Biochemist: The target is ribosomal protein L7Ae/L30e/S12e/Gadd45 from Eubacteriales, with this sequence: MLYDLENTIQIVGTKQTIKHLEKGDAKVVFVAKDADDRVTGQVVELAKAKNVQVEFVDTMKELGEKCNIEVKTAVAAIIA

The starting antibody Fv, numbered sequentially along each chain, is: VH: EVQLQQPGPVLVKPGPSVKISCKASGFDITDYIMHWVKQSHGKSLEWIGLVSKDIGLTYYNQQFKGKATLTVDTSSSTAYMDLNSLTSEDSAVYYCTRFGGEFGSFDVWGTGTTVTVSS VL: QIVLTQSPALMAASPGEKVTITCSVSSSDVKGFLHWYQQKSETSPKPWIYGTSNLASGVPVRFSGSGSGTSYSLTISSMEAEDAATYYCQQALRLPLTFGGGTKLEIK

Structure prediction before any mutation:
């Protein structure tokens, strides 16, 4: 089930997502299924360790569009 | 050891502004999203807004837009809330809090600052 | 915005009694982003239960949280004097973040 992004604040990118997972303020992480596992595997493992839900999105293009970004996106998170 | 320190009670007259500090100890406040909450005497908690220097974002509850201004000073690891145009309705306890708990919870709360606006 | 309604607003319990406090959500499922805070007189709120059912550090095991959709609760299996406090629910799914009106729990 996809989380609705209305009235939320998002961050985009693997580095930012890891940073917010480590700080504990990521609520949900989105991972594109067509992204490189080396890029996304660390994020998925950290999210599991932090008891943060991971939602998979079919493509990086779809995830980028969901976050209102003109570029392909491997990872994003809802914060705040 | 992780703490958010706020000043003690303040008594002010209607009209001017007051600026409340929130000093982080045991962590760098600029690495976190900081929130502010108002508690009127005998009433529920009201969310005022958030500020994050790391993200470069400030977001206000519509009810407090124009009333509160949220800032962060990176050099001192201190968040600030400025309340302008004070009236008796602004009399309350104000908390800063860190957004860092699991599932988006507030895991560290400031000591609280009681603002009393009287004529 | 999401409105949280706590019930009851005020209650008292004798030592050993089971206590249940409810939090109703006005609109849609908050998807487990529902938290509880304990506040004692003249002190800051403390994290108590997060993500519906997880106890914060140091919270006695007599406390539990449950719920889904629009109905959530905090339960004390056996009331102790130190549990007298005000309890607030809070949703963290959507901005603006909102709190329930609180339940003041007193010891008889």

Structural biologist: Every structure and effect we discuss is a computed prediction rather than a measurement.

Biochemist: With H: and L: marking the antibody's heavy and light chains, and target residues left unprefixed, the first trial is L:F33Y. What happens?

Structural biologist: Predicted affinity falls. L:Phe33, in CDR-L1, rests against the target's Lys27. Tyrosine adds only a hydroxyl, which may be hard to accommodate there, but the variant cannot be placed reliably, so that is a guess. The starting design remains the template, the best design so far, on which each trial builds.

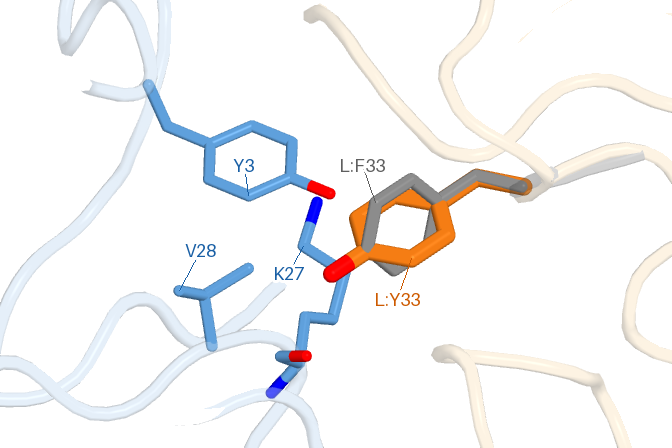
L:F33Y is laid onto the template's pose near Tyr3, Lys27 and Val28, with the old side chain gray, the new one orange and target residues blue. These views use one predicted model apiece and draw its polar contacts as dashes; only those that persist from model to model count as bonds in the text.

Biochemist: What about H:Y32T/H:L50W/H:F103L/H:G104K?

Structural biologist: The set is computed to be strongly unfavorable. In the template, H:Leu50 of CDR-H2 lies against Ile9, while H:Tyr32 grazes Lys23, and H:Phe103 and H:Gly104 graze Lys27. Tryptophan could crowd Ile9, and a new lysine could repel Lys27. With no dependable model of the complex, though, no single mutation can be blamed.

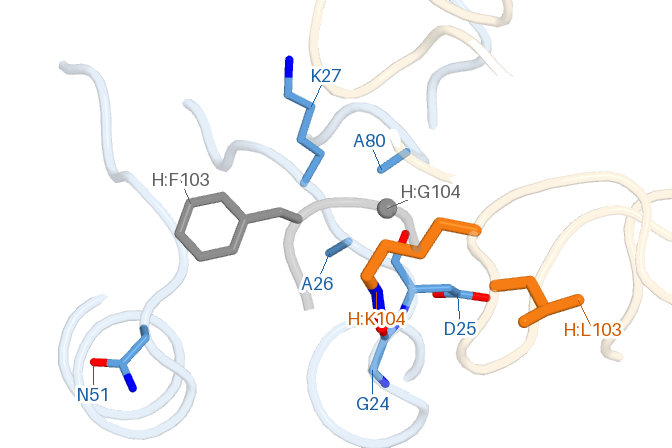
H:G104K and H:F103L are shown with target residues including Asp25, Lys27 and Asn51.

Biochemist: How does H:I33P/H:I55R/H:F99G/H:E102D fare?

Structural biologist: Predicted affinity falls sharply. H:Ile33 in CDR-H1 and H:Phe99 in CDR-H3 both meet Ile79 at the target's C-terminal end. H:Ile55 skims Ile11, His20 and Ile79, and H:Glu102 skims Gly24. The mutations strip away nonpolar surface and alter backbone flexibility. Either could hurt, but the variant's binding mode is too uncertain to tell.

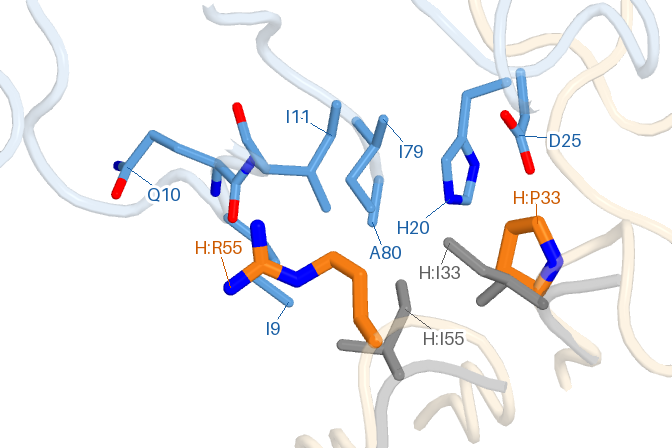
H:I55R and H:I33P are laid onto the template's pose near Ile9, Ile11, His20 and Ile79.

Biochemist: And L:L95Q, in CDR-L3?

Structural biologist: It is computed to be unfavorable. L:Leu95 shares a main-chain hydrogen bond with Asn7 and nestles against Asn7 and Ile9. No reliable pose emerges for glutamine, but a polar amide is plausibly a poorer partner for the hydrocarbon side chain of Ile9.

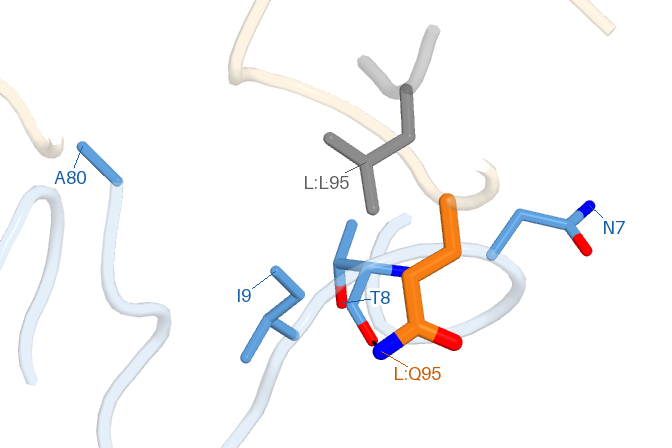
L:L95Q is shown with Asn7, Thr8, Ile9 and Ala80.

Biochemist: What does H:G100Y do in CDR-H3?

Structural biologist: Predicted affinity falls. H:Gly100 sits just within reach of Lys23, Gly24 and Asp25. There may be no room for a ring, or the loop may need glycine's flexibility. The variant has no trustworthy pose to distinguish these ideas.

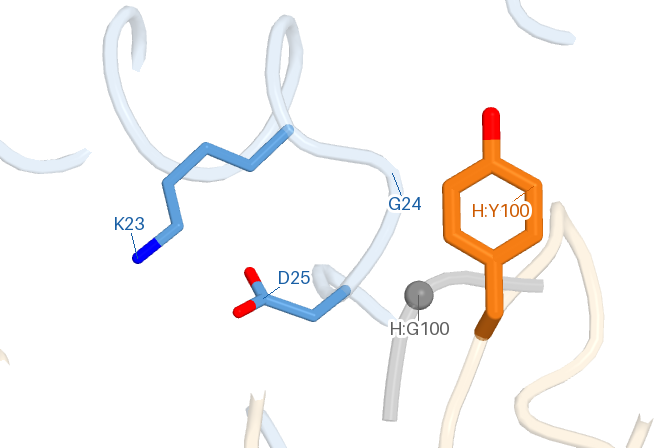
H:G100Y is shown beside Lys23, Gly24 and Asp25.

Biochemist: What comes of L:R94Y, in CDR-L3?

Structural biologist: Predicted affinity rises sharply, and this becomes the template. L:Arg94 forms a salt bridge with Asp4 and a hydrogen bond to the backbone of Glu6. Tyrosine instead bonds to the backbone of Asp4 and lies against Asp4, Asn7 and Thr8. Elsewhere, L:Lys31 gains packing and a hydrogen bond with Leu2, and H:Ile33 reaches Ala80. A broad ring with a polar tip seems to suit this N-terminal loop better than a flexible charged chain, perhaps because salt bridges exposed to water often contribute little.

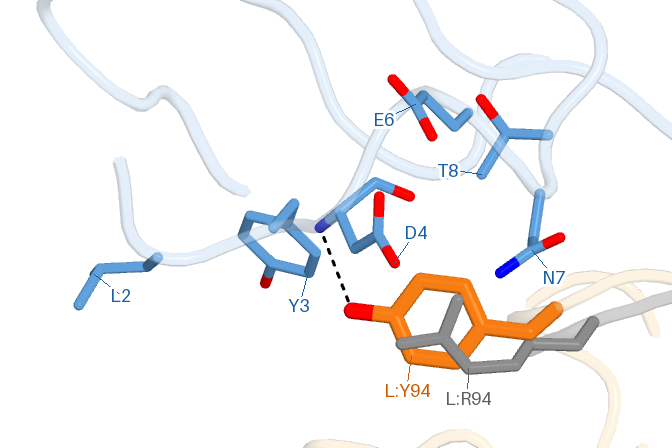
L:R94Y is shown with target residues including Asp4, Glu6, Asn7 and Thr8.

Biochemist: How about H:L57V, in CDR-H2?

Structural biologist: Predicted affinity is essentially unchanged, so the template keeps leucine. H:Leu57 presses against Ile9, whereas the shorter valine hardly reaches it. That particular contact appears dispensable.

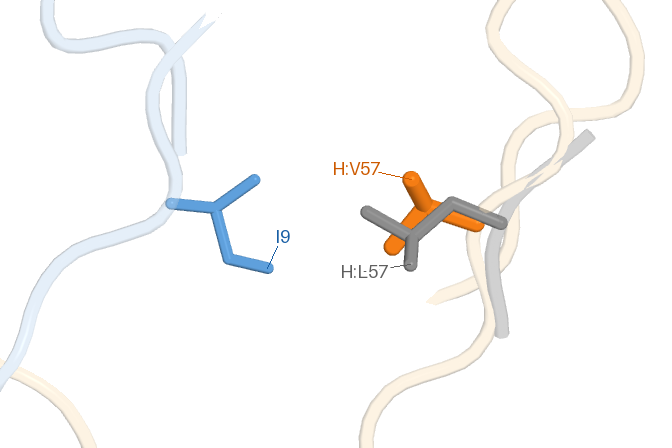
H:L57V is shown next to Ile9.

Biochemist: What is the effect of L:L93Y, in CDR-L3?

Structural biologist: It is computed to be strongly unfavorable. L:Leu93 leans on Tyr3. Tyrosine hydrogen-bonds to Tyr3, contacts Lys27 and bonds to it through the main chain, but the whole binder shifts. Despite some new heavy-chain contacts, the salt bridge from H:Asp54 to Lys23 is lost, as is the packing of H:Ile33 with Ala80 and H:Leu57 with Ile9. The larger ring may gain its local bonds at the expense of the overall fit.

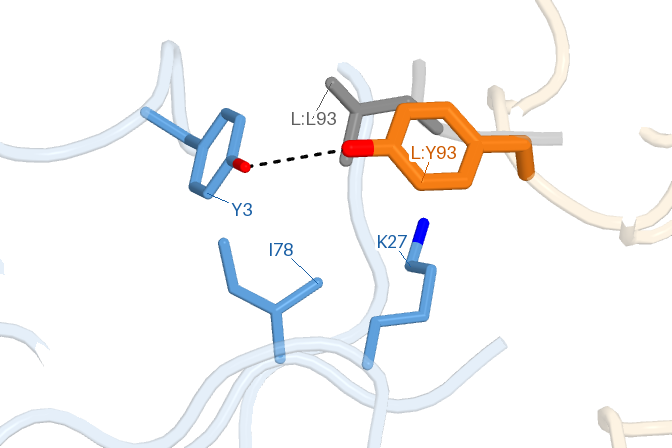
L:L93Y is shown with Tyr3, Lys27 and Ile78.

Biochemist: And H:I33M?

Structural biologist: It is computed to be about neutral, and the template stays. Isoleucine contacts Ala80, while the longer methionine also reaches Asp25 and Ile79. Meanwhile H:Leu50 loses its packing with Ile9, so gain and loss may cancel.

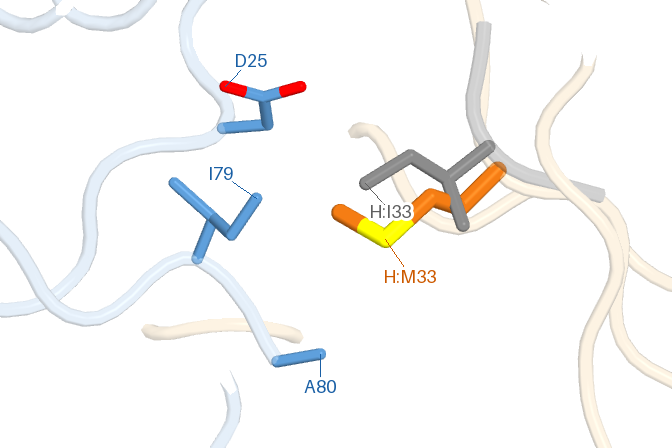
H:I33M is shown with Asp25, Ile79 and Ala80.

Biochemist: What happens with L:Y94T?

Structural biologist: Predicted affinity falls steeply. Threonine only brushes Asn7, giving up tyrosine's hydrogen bond to the Asp4 backbone and its packing along the loop. H:Ile33 also loses Ala80, though H:Asp54 gains a bond to His20. Taken with the arginine result, this suggests that neither a hydroxyl nor length is enough, and that the ring's shape matters.

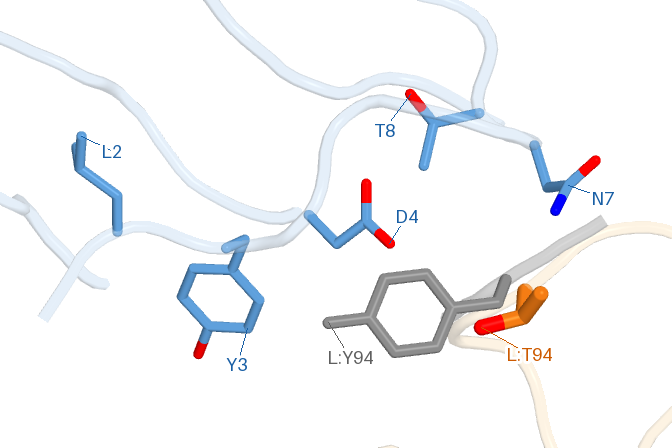
L:Y94T is shown with target residues including Asp4, Asn7 and Thr8.

Biochemist: How does H:I33A/H:S105N/L:K31G/L:G32L come out?

Structural biologist: The combination is computed to be unfavorable. H:Ala33 keeps only a faint contact with Ala80, and glycine removes the contacts that L:Lys31, in CDR-L1, makes with Leu2 and Tyr3. The other two positions have no consistent target contact before or after, although they could affect loop shape. Lost packing is a possible cause, but the effects cannot be separated.

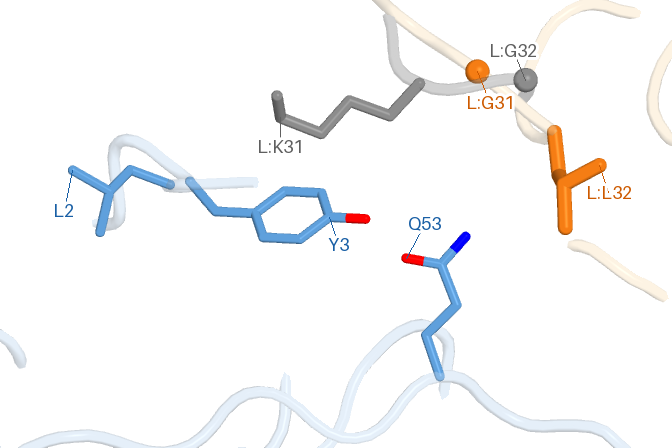
L:K31G and L:G32L are shown with Leu2, Tyr3 and Gln53.

Biochemist: What about L:K31M alone?

Structural biologist: Predicted affinity holds about level, and lysine stays in the template. Methionine preserves the packing against Leu2 and Tyr3 but drops the hydrogen bond to the Leu2 backbone. Neither that bond nor the positive charge seems essential.

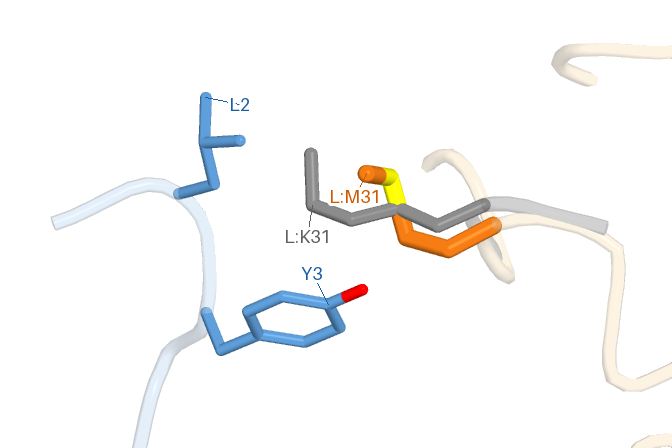
L:K31M is shown beside Leu2 and Tyr3.

Biochemist: What does H:F99Q do?

Structural biologist: Predicted affinity rises, and the mutation joins the template. H:Phe99 lies against Asp25, Lys27 and Ala80, while glutamine only skims Ile9, Ile79 and Ala80. H:Ile55 now settles on Ile11 and L:Phe33 on Ala80. However, H:Ile33 loses its packing with Ala80, H:Leu57 and H:Tyr59 lose theirs with Ile9, and H:Asp54 approaches the like-charged Asp25. These contacts do not clearly explain the gain. Possibly a slimmer, polar side chain is easier to fit beside this partly charged surface.

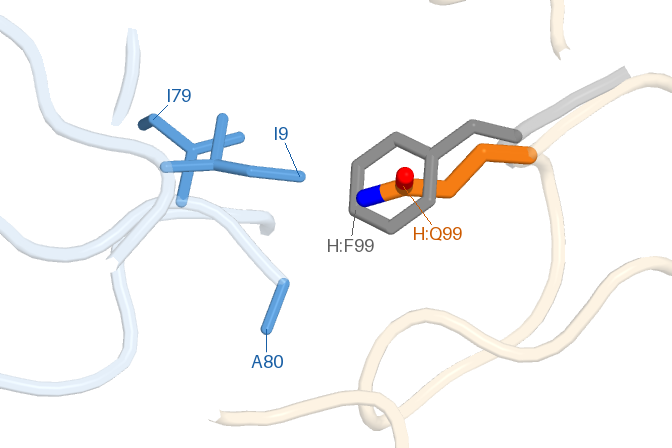
H:F99Q is shown with Ile9, Ile79 and Ala80, with the old binder laid onto the new pose.

Biochemist: And H:I29V/H:I33F/H:Q99F/H:F103Y?

Structural biologist: That set is computed to be unfavorable. H:Phe33 and the restored H:Phe99 replace light contacts with closer packing around Asp25 and the target's C-terminus. H:Tyr103 just reaches Asn51, and H:Val29, like the isoleucine before it, has no lasting contact. The binder shifts, regaining packing on Ile9 but losing that of H:Ile55 with Ile11 and L:Phe33 with Ala80. This fits the idea that a ring at H:99 is costly, though the other mutations may contribute.

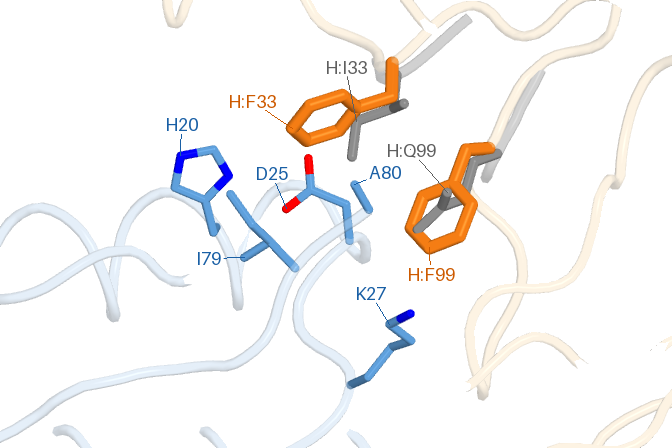
H:Q99F and H:I33F are shown near Asp25, Lys27, Ile79 and Ala80, with the old binder laid onto the new pose.

Biochemist: How does H:G104A fare, in CDR-H3?

Structural biologist: Predicted affinity falls. Glycine lightly touches Ala80, whereas alanine presses on Lys27. H:Gln99 gains a bond to the Ile79 backbone, and H:Leu57 and H:Tyr59 return to Ile9, yet H:Ile55 again loses Ile11 and L:Phe33 loses Ala80. Even a methyl group may be enough to disturb the arrangement that comes with H:F99Q.

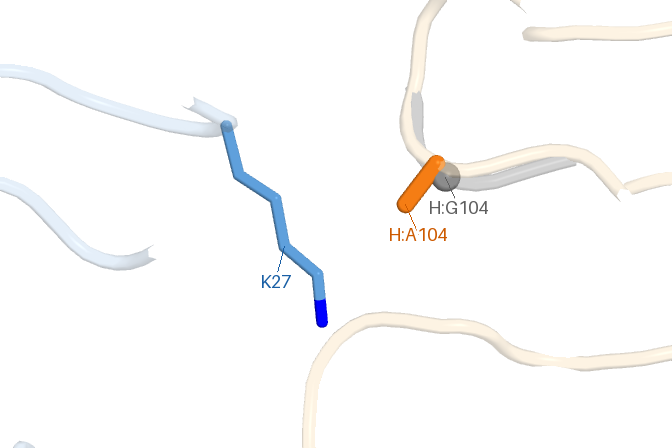
H:G104A is shown beside Lys27, with the old binder laid onto the new pose.

Biochemist: What comes of H:L50K/H:I55A/H:G104N/L:L95I?

Structural biologist: It is computed to be strongly unfavorable. In the template, H:Leu50 and L:Leu95 both contact Ile9, H:Ile55 covers Ile11, and H:Gly104 lies near Ala80. The mutations bring a charge to that nonpolar patch, trim or reshape its partners and replace the glycine. Any of these could hurt, and the variant cannot be positioned with confidence.

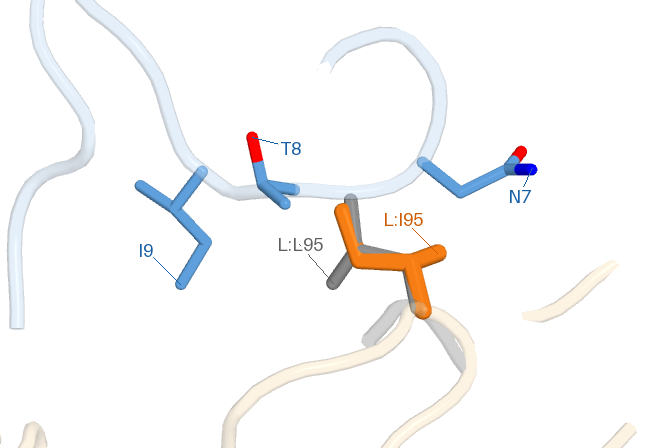
L:L95I is laid onto the template's pose beside Asn7, Thr8 and Ile9.

Biochemist: What about H:I33M/H:Q99N/H:F103T/L:K31G?

Structural biologist: Predicted affinity rises, making this the template. H:Met33 fits against Ile9, Ile79 and Ala80, where isoleucine only grazes Ile9 and Ile79. H:Asn99 and H:Thr103 make light contacts, as their predecessors do, while the backbones of H:Gly101 and H:Glu102 gain hydrogen bonds to Lys27. L:Gly31 gives up Leu2 and Tyr3, but L:Asp29 now meets Met1. Smaller side chains may let CDR-H3 approach Lys27. Still, H:I33M alone is neutral on an earlier template and L:K31G also appears in an unfavorable set, so the credit belongs to the combination.

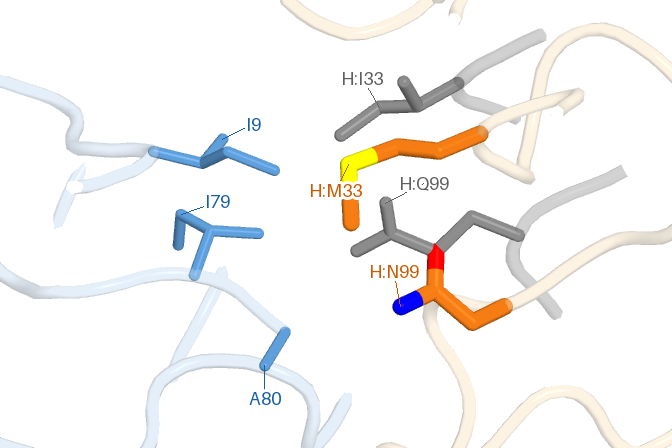
H:I33M and H:Q99N are shown with Ile9, Ile79 and Ala80.

Biochemist: Which design is best overall?

Structural biologist: The one carrying H:I33M/H:F99N/H:F103T/L:K31G/L:R94Y. Its predicted affinity is far above that of the starting design, and its interface is modelled with confidence. Its sequence is: VH: EVQLQQPGPVLVKPGPSVKISCKASGFDITDYMMHWVKQSHGKSLEWIGLVSKDIGLTYYNQQFKGKATLTVDTSSSTAYMDLNSLTSEDSAVYYCTRNGGETGSFDVWGTGTTVTVSS VL: QIVLTQSPALMAASPGEKVTITCSVSSSDVGGFLHWYQQKSETSPKPWIYGTSNLASGVPVRFSGSGSGTSYSLTISSMEAEDAATYYCQQALYLPLTFGGGTKLEIK

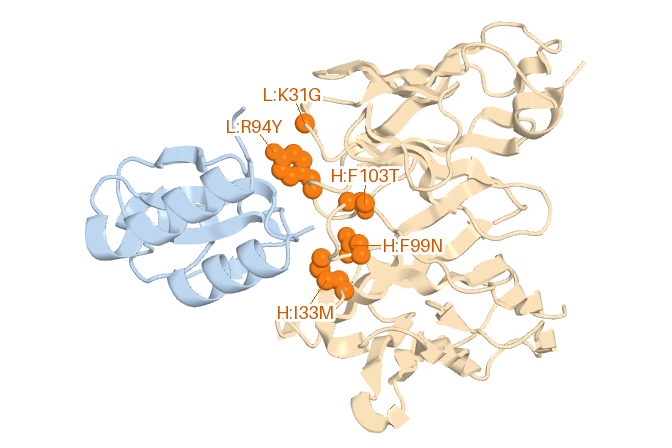
The whole final complex is shown with the target pale blue, the binder pale orange and the side chains that differ from the start as orange spheres.

Biochemist: So what does this target want from a binder?

Structural biologist: Along the target's N-terminal loop, the predictions favor tyrosine at L:94, covering Asp4, Asn7 and Thr8 and bonding to the backbone. That is the clearest single gain. They favor leucine on either side, with L:Leu93 against Tyr3 and L:Leu95 against Asn7 and Ile9, and they prefer phenylalanine to tyrosine at L:33, beside Lys27.

The best design meets Ile9, Ile11 and Ile79 with the nonpolar H:Met33, H:Leu50 and H:Ile55, although isoleucine does about as well at H:33 when compared alone. H:Asp54 pairs with Lys19 and Lys23, but no trial tests it. In CDR-H3, the predictions favor a modest polar side chain at H:99 and glycine at H:104, and the best design offers that loop's backbone to Lys27. H:57 and L:31 appear more tolerant.

The predictions argue against aromatic rings at L:93, H:99 and H:100, against shrinking L:Tyr94 and against a polar replacement for L:Leu95. Added contacts at one residue can accompany lower predicted affinity, so each mutation is best judged by how the whole interface fits.